Target, a bacterial four-helix bundle protein: MEVFKIFEGVSDWCWEAVSKWPRFAQDTLGRHLVTSADSVNANLVEGDGRYSDPDATKFFVIARGSAREARLWIRRAVKRNLVRGDEGERQIEAIHCGARFLNNLISYRRKSKNRNMVKESSATYSTQQHAEADPFAEVMD

Starting binder, a nanobody (VHH): QVQLVESGGGLVQPGRSLRLSCAASGYPFALGRFAWYRQAPGKQRELVASITILSGTKYADSVKGRFTISRDNGKNTVYLQMNSLKPEDTAVYYCNVDGGAYWGQGTQVTVSS

Predicted complex (target, then binder):
Amino acid sequence: MEVFKIFEGVSDWCWEAVSKWPRFAQDTLGRHLVTSADSVNANLVEGDGRYSDPDATKFFVIARGSAREARLWIRRAVKRNLVRGDEGERQIEAIHCGARFLNNLISYRRKSKNRNMVKESSATYSTQQHAEADPFAEVMD
Amino acid sequence: QVQLVESGGGLVQPGRSLRLSCAASGYPFALGRFAWYRQAPGKQRELVASITILSGTKYADSVKGRFTISRDNGKNTVYLQMNSLKPEDTAVYYCNVDGGAYWGQGTQVTVSS
Repeated sequence: MEVFKIFEGVSDWCWEAVSKWPRFAQDTLGRHLVTSADSVNANLVEGDGRYSDPDATKFFVIARGSAREARLWIRRAVKRNLVRGDEGERQIEAIHCGARFLNNLISYRRKSKNRNMVKESSATYSTQQHAEADPFAEVMD
Repeated sequence: QVQLVESGGGLVQPGRSLRLSCAASGYPFALGRFAWYRQAPGKQRELVASITILSGTKYADSVKGRFTISRDNGKNTVYLQMNSLKPEDTAVYYCNVDGGAYWGQGTQVTVSS
């Protein structure tokens, strides 16, 4: 489960990083960061357990939103000198890797009835390659 | 197009084990939910086991505790470990992805003395 392990690693890193912050930062930014980071895999598990593709996709969209939120808080933590810039960037790259998987999963589940006919949708993904540097740039939900 | 190729079937005595493999191609394997079905002569195809993208599993009551479904995303392969085989497990076994219309030729499992 590569996507799950990616976000588990981000969550573990967030927990360890926040645990070393001053109390004010822990109680404000730290609370949001840990909560949003942990919510990614929580919503992945929820979606993976759903029978219908529309229900599953709702949770995968929420997981993607939580990943985007965690990225915001990591950027704030770097700006506030709570996290080194190189460490923050490594975690953001991991978040981007996982978000690309989530985008593919959401697209795949939304096209479930067409999967028998549309296995060559790589051209559609190529058209969306403009978001490769920022996988959240094309989020419409 | 999706290609699903089952292998590993054979003739075995009751109580023995077999491991079935399903090699998948033409498909983004990591996004797929996979299942093993079986069909005995004169019967409808029935679900045996399924596995989700996070490796959540489900089993038919008749095989629970004896069969194990697994996946290896690195090899694009789904497995069915079949232990303590019984004559009633005799069937052609098929793998399927996301409930699609594509079925391979299956692999025959025959359990008899």

The site combined a hydrophobic surface (target F4, L44, V45, F101, L105 and Y108) with the acidic D48 and D53 and the basic R109. Target loops supplied Y51 and R115. Numbering is sequential along each chain and follows no antibody scheme. All structures and binding outcomes here were computed, not measured.

At the start, the binder's CDR1 placed Y27 and L31 around target Y108, while its R33 formed a salt bridge with target D53 despite lying near target R109. In CDR2, T52, I53 and L54 gathered around target D48. CDR3 reached target Y108 through D98. Each design was made from the best one so far, the baseline, and compared with it.

The first design was I53V+G99F. Binder I53 had rested on target L105 and made a backbone hydrogen bond to D48, while G99 in CDR3 had no steady partner. Computed binding went up, and this became the baseline. In a shifted pose, V53 kept the hydrogen bond and leaned on target F101, and F99 met target Y51. The new aromatic contact may have helped, but neither replacement was tested alone.

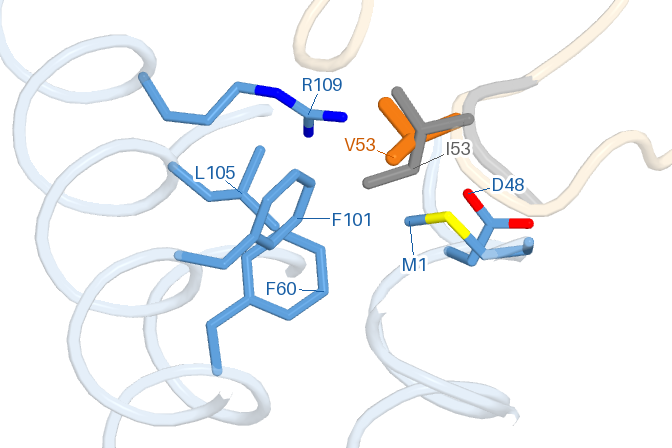
I53V is shown with the old side chain in gray, the new one in orange and target residues, including D48, F101 and L105, in blue. Each close-up shows one of several predicted models, with close polar atoms joined by dashes; the text follows the consensus of the predictions, so the two can differ.

Next came L31I, at a CDR1 leucine nestled among target F101, N104, L105 and Y108. The design ranked far lower, and no reliable pose emerged. Isoleucine is just as hydrophobic as leucine but branches closer to the backbone, so shape was the likely problem.

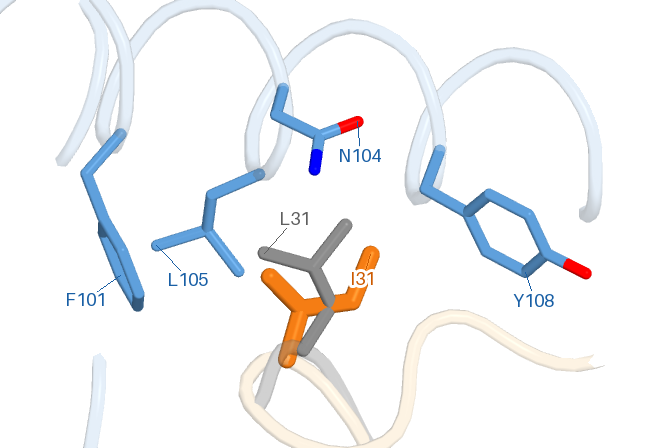
L31I is shown with target F101, N104, L105 and Y108.

L31I+F99Y paired that replacement with a hydroxyl on the binder ring that lay against target Y51. It was predicted to bind more weakly than the baseline. I31 kept the leucine's partners, but the pose shifted and Y99 only grazed target Y51 and R109. Binder A101 and Y102 reached target R115, while binder Y27 lost its hydrogen bond and R33 its salt bridge. Those losses may have outweighed the gains, though why the pair fell less than L31I alone was unclear.

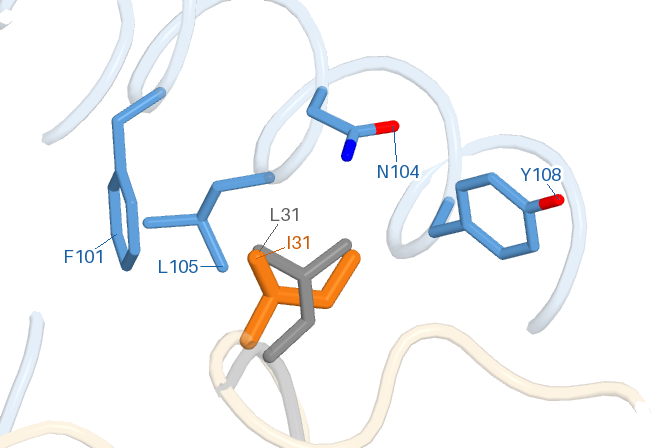
L31I, from L31I+F99Y, appears among target F101, N104, L105 and Y108.

P28R+T52Y changed two loops. P28 in CDR1 had sat against target Y108, and T52 in CDR2 had hydrogen-bonded to target D48. Computed binding dropped sharply, with no dependable pose. Losing proline's rigidity or crowding D48 with a large ring could each have been responsible.

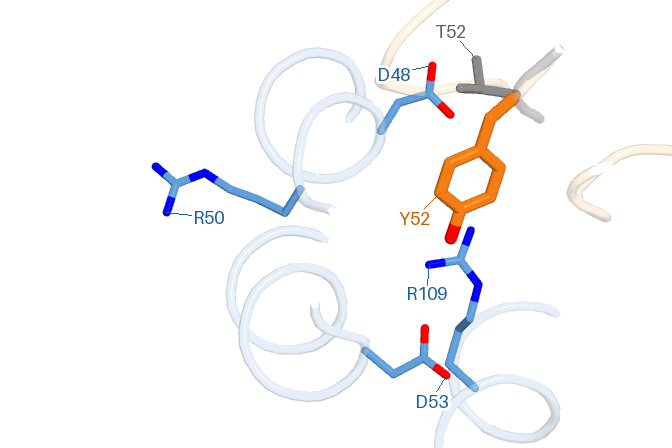
T52Y is laid onto the baseline pose beside target D48, R50, D53 and R109.

V53G removed the CDR2 side chain that touched target F101. This was predicted to weaken binding greatly. The backbone hydrogen bond to target D48 survived, but the binder adopted a different pose. Valine probably helped seat the loop, both by packing and by restricting backbone motion.

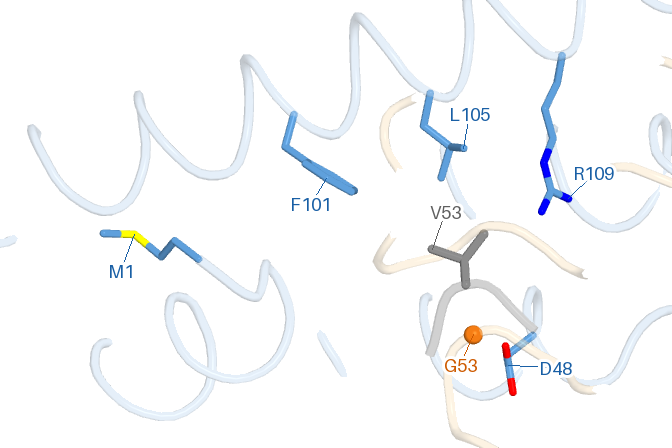
V53G is shown with target D48, F101, L105 and R109.

P28L exchanged the CDR1 proline on target Y108 for a larger, more flexible hydrophobic residue. The design ranked far lower. L28 touched target Y125 instead, the pose moved, and binder R33 lost its contacts with target D53 and R109. Proline may have held CDR1 in a shape that its neighbors depended on.

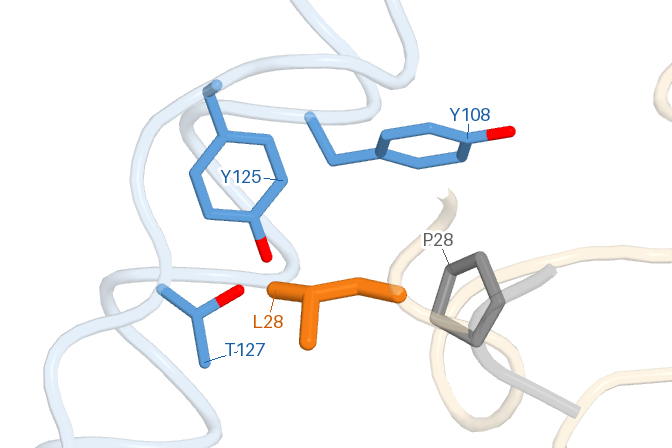
P28L is shown with target Y108, Y125 and T127.

D98N neutralized the CDR3 aspartate that lay against target Y108 and hydrogen-bonded to it. Computed binding fell steeply, and the complex could not be modelled with confidence. Asparagine is almost the same size, which suggested that the carboxylate mattered, perhaps as a stronger hydrogen-bond acceptor near the target's arginines.

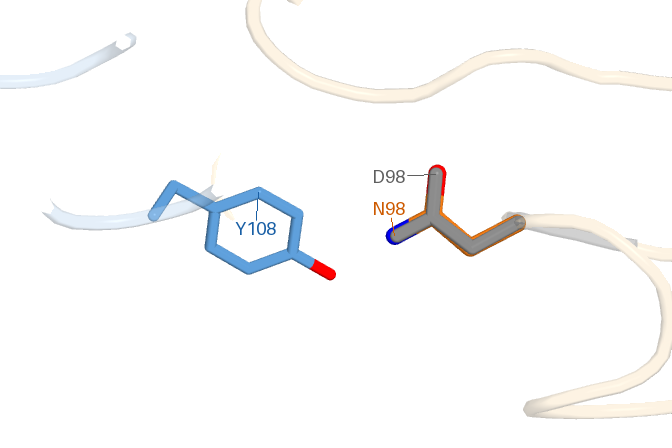
D98N is overlaid on the baseline pose next to target Y108.

A30V+V53I enlarged a CDR1 residue and a CDR2 residue that both contacted target F101. It was predicted to bind much more weakly. V30 only brushed F101, and I53 lost that contact while keeping its backbone bond to target D48. There may have been too little room for the added bulk, although the two effects could not be separated.

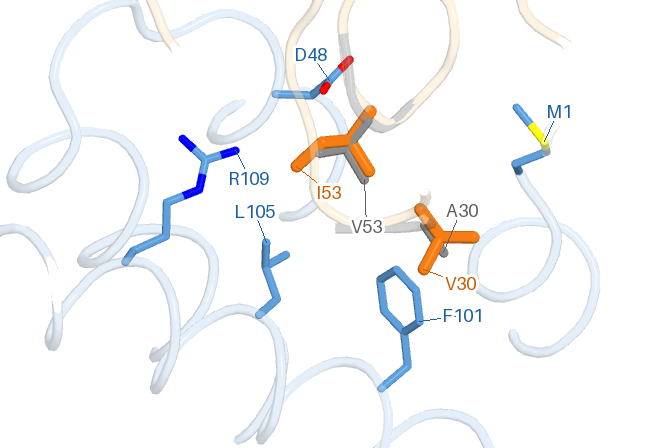
V53I and A30V are shown with target D48, F101, L105 and R109.

G32A added a methyl group at a CDR1 position with no consistent target contact. Computed binding went up, and G32A joined the baseline. A32 touched target Y108 only lightly, but neighboring binder R33 gained a hydrogen bond to the backbone of target Y51. Alanine plausibly steadied the loop and helped position the arginine.

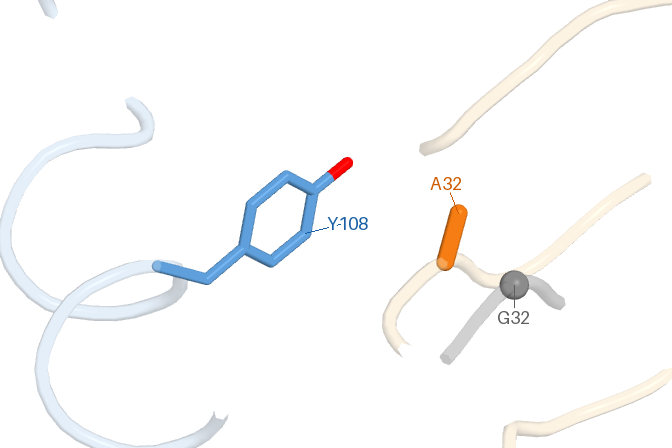
G32A is shown beside target Y108.

G100E put an acid at a CDR3 position that also lacked a steady partner. Computed binding was essentially unchanged, so the baseline stayed. E100 did form a salt bridge with target R115. Such pairs often gain little when exposed, because both charges already interact well with water.

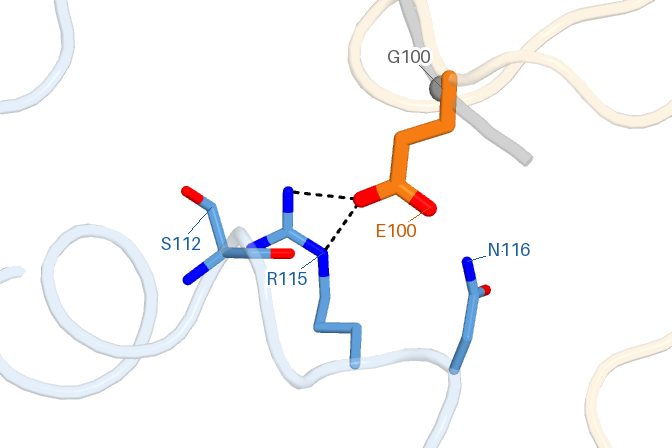
G100E is shown with target S112, R115 and N116.

In L54F+F99D, the CDR2 leucine had covered target M1, F4, L44, V45 and D48, with a backbone hydrogen bond to D48, and binder F99 had rested on target Y51. The design ranked lower. F54 reached toward target V3, F60, F101 and L105 and lost the hydrogen bond. D99 hardly met Y51, and binder R33 lost its bond to that residue's backbone. The new hydrophobic contacts apparently did not make up for the losses, and either replacement could have caused the drop.

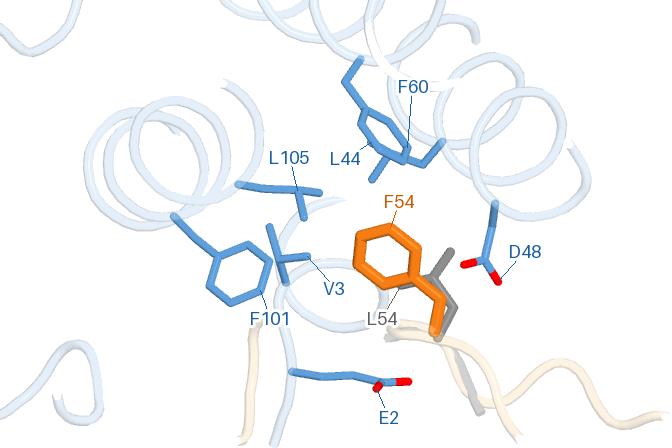
L54F is shown among target V3, L44, D48, F60, F101 and L105.

F99Y was then tried alone, on the CDR3 ring facing target Y51. Computed binding went down a long way. Y99 still touched Y51 and also reached target E120, but the pose shifted, and binder R33 lost both its salt bridge and its hydrogen bond. Accommodating the hydroxyl may have pulled the binder out of position.

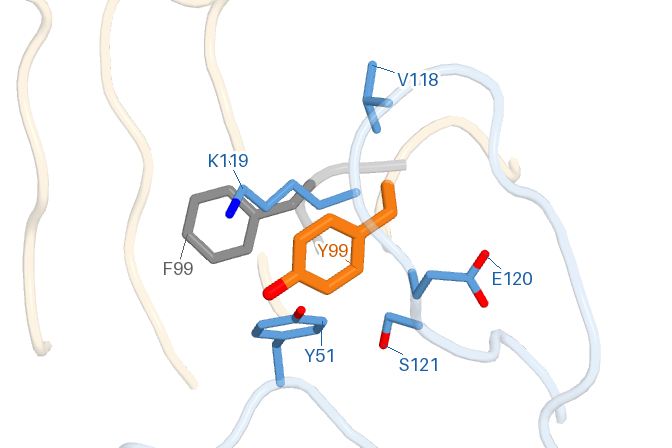
F99Y is shown with target Y51 and V118 through S121.

D98Y+F99L altered adjacent CDR3 residues. By then binder D98 had a salt bridge to target R115 as well as its bond to Y108, and F99 still lay on target Y51. The pair was predicted to weaken binding severely and gave no trustworthy pose. This fitted the need for an acid suggested by D98N, although losing the ring at 99 may have contributed.

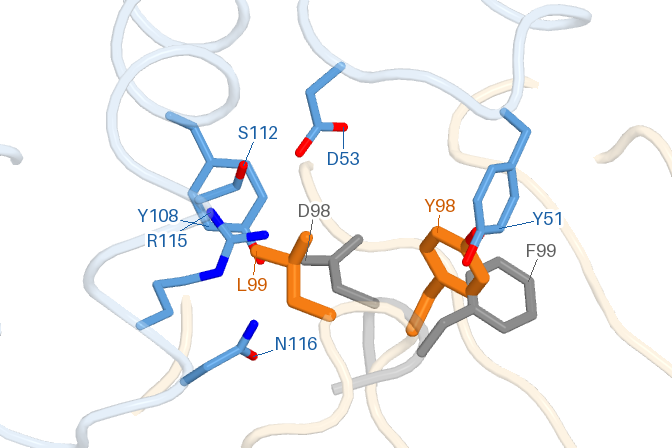
D98Y and F99L are laid onto the baseline pose near target Y51, D53, Y108 and R115.

V53S put a small polar residue where the CDR2 valine met target F101 and bonded through its backbone to D48. The design ranked far lower. In a shifted pose, S53 lost that bond and merely skimmed target F101, L105 and R109. Binder F99 picked up target S52, but R33 let go of target Y51 and D53. As with glycine, the loop seemed to miss its hydrophobic support.

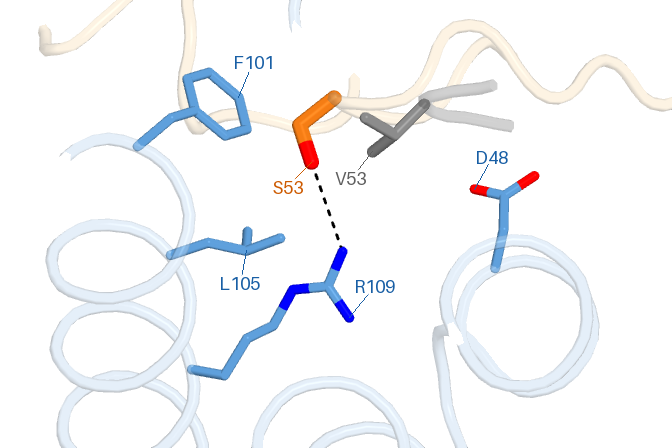
V53S is shown with target D48, F101, L105 and R109.

Y27F+G100E removed the hydroxyl from a CDR1 tyrosine that lay on target Y108 and hydrogen-bonded to Y108 and R115, and again replaced the unengaged binder G100. It was predicted to bind more tightly and became the baseline. F27 only grazed Y108, while E100 paired with target R115. Since G100E alone had been neutral, the gain appeared to need Y27F, by itself or in combination. Removing the hydroxyl may have left R115 freer to engage the binder's acids.

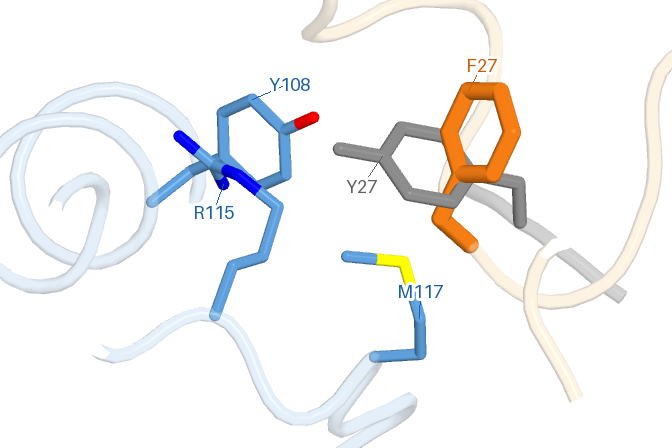
Y27F is shown with target Y108, R115 and M117.

L31V+V97S shortened the CDR1 leucine on target F101, N104, L105 and Y108, and made polar a CDR3 valine that scarcely reached Y108. Computed binding went down sharply. Both positions kept their partners, but binder F99 came off target Y51. The local contacts did not explain so large a drop. It echoed L31I, though V97S could have shared the blame.

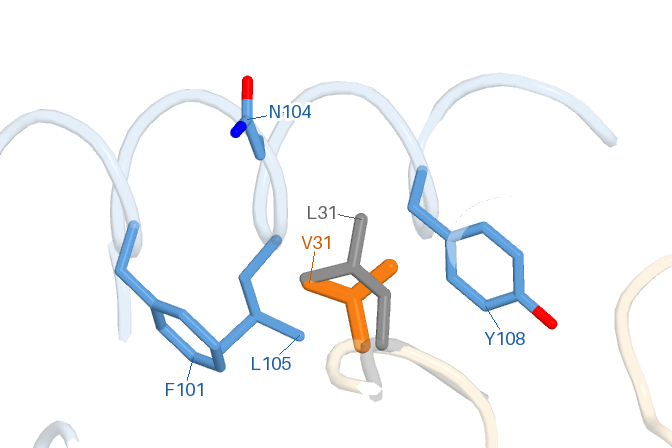
L31V is shown against target F101, N104, L105 and Y108.

L54D introduced a charge at the CDR2 leucine that sat on target F4, L44, V45 and D48. It was predicted to bind far more weakly, and no convincing pose was found. A carboxylate there would probably have been stripped of water by the hydrophobic patch and repelled by D48.

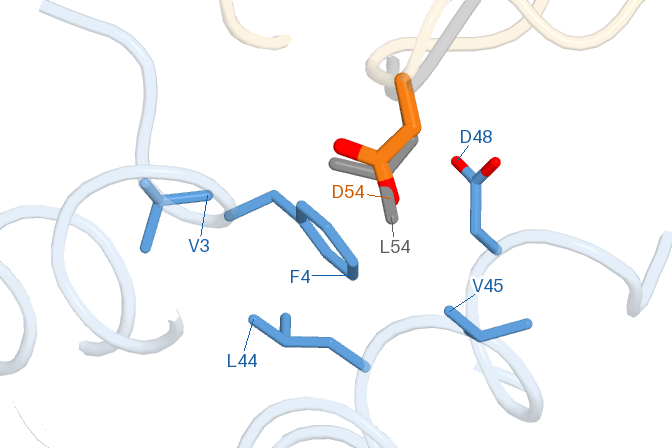
L54D is overlaid on the baseline pose with target V3, F4, L44, V45 and D48.

The best design overall was Y27F+G32A+I53V+G99F+G100E, which ranked far higher than the start and had a confidently predicted interface.

Its sequence was: QVQLVESGGGLVQPGRSLRLSCAASGFPFALARFAWYRQAPGKQRELVASITVLSGTKYADSVKGRFTISRDNGKNTVYLQMNSLKPEDTAVYYCNVDFEAYWGQGTQVTVSS

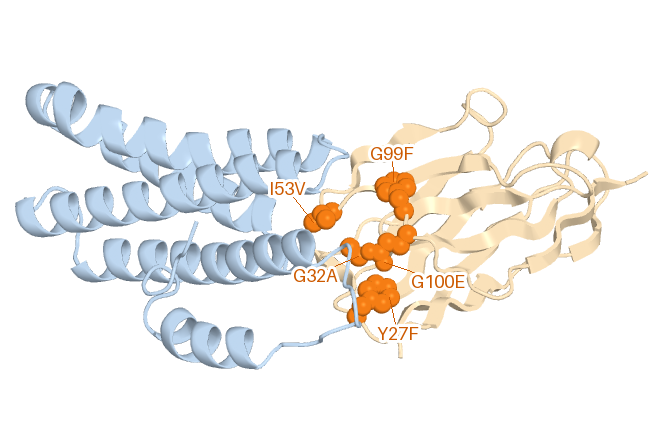
The whole final complex is shown with the target in pale blue, the binder in pale orange and the side chains that differ from the start as orange spheres.

The predictions favored closely fitted hydrophobic side chains on the binder: leucine at 31 against target F101, N104, L105 and Y108, valine at 53 on F101, leucine at 54 on F4, L44 and V45, and phenylalanine at 99 on Y51. Proline at 28 and alanine at 32 suited the surface around target Y108. The favored polar contacts joined binder T52 and the CDR2 backbone to target D48, binder R33 to target D53 and Y51, and binder D98 to target Y108 and R115. Glutamate at 100 was favored in company with phenylalanine at 27.

They argued against beta-branched residues at binder position 31, glycine or serine at 53, an acid at 54, tyrosine at 99, and giving up P28 or D98. Even conservative replacements could be costly in computed binding, and every design that lost the salt bridge between binder R33 and target D53 ranked lower.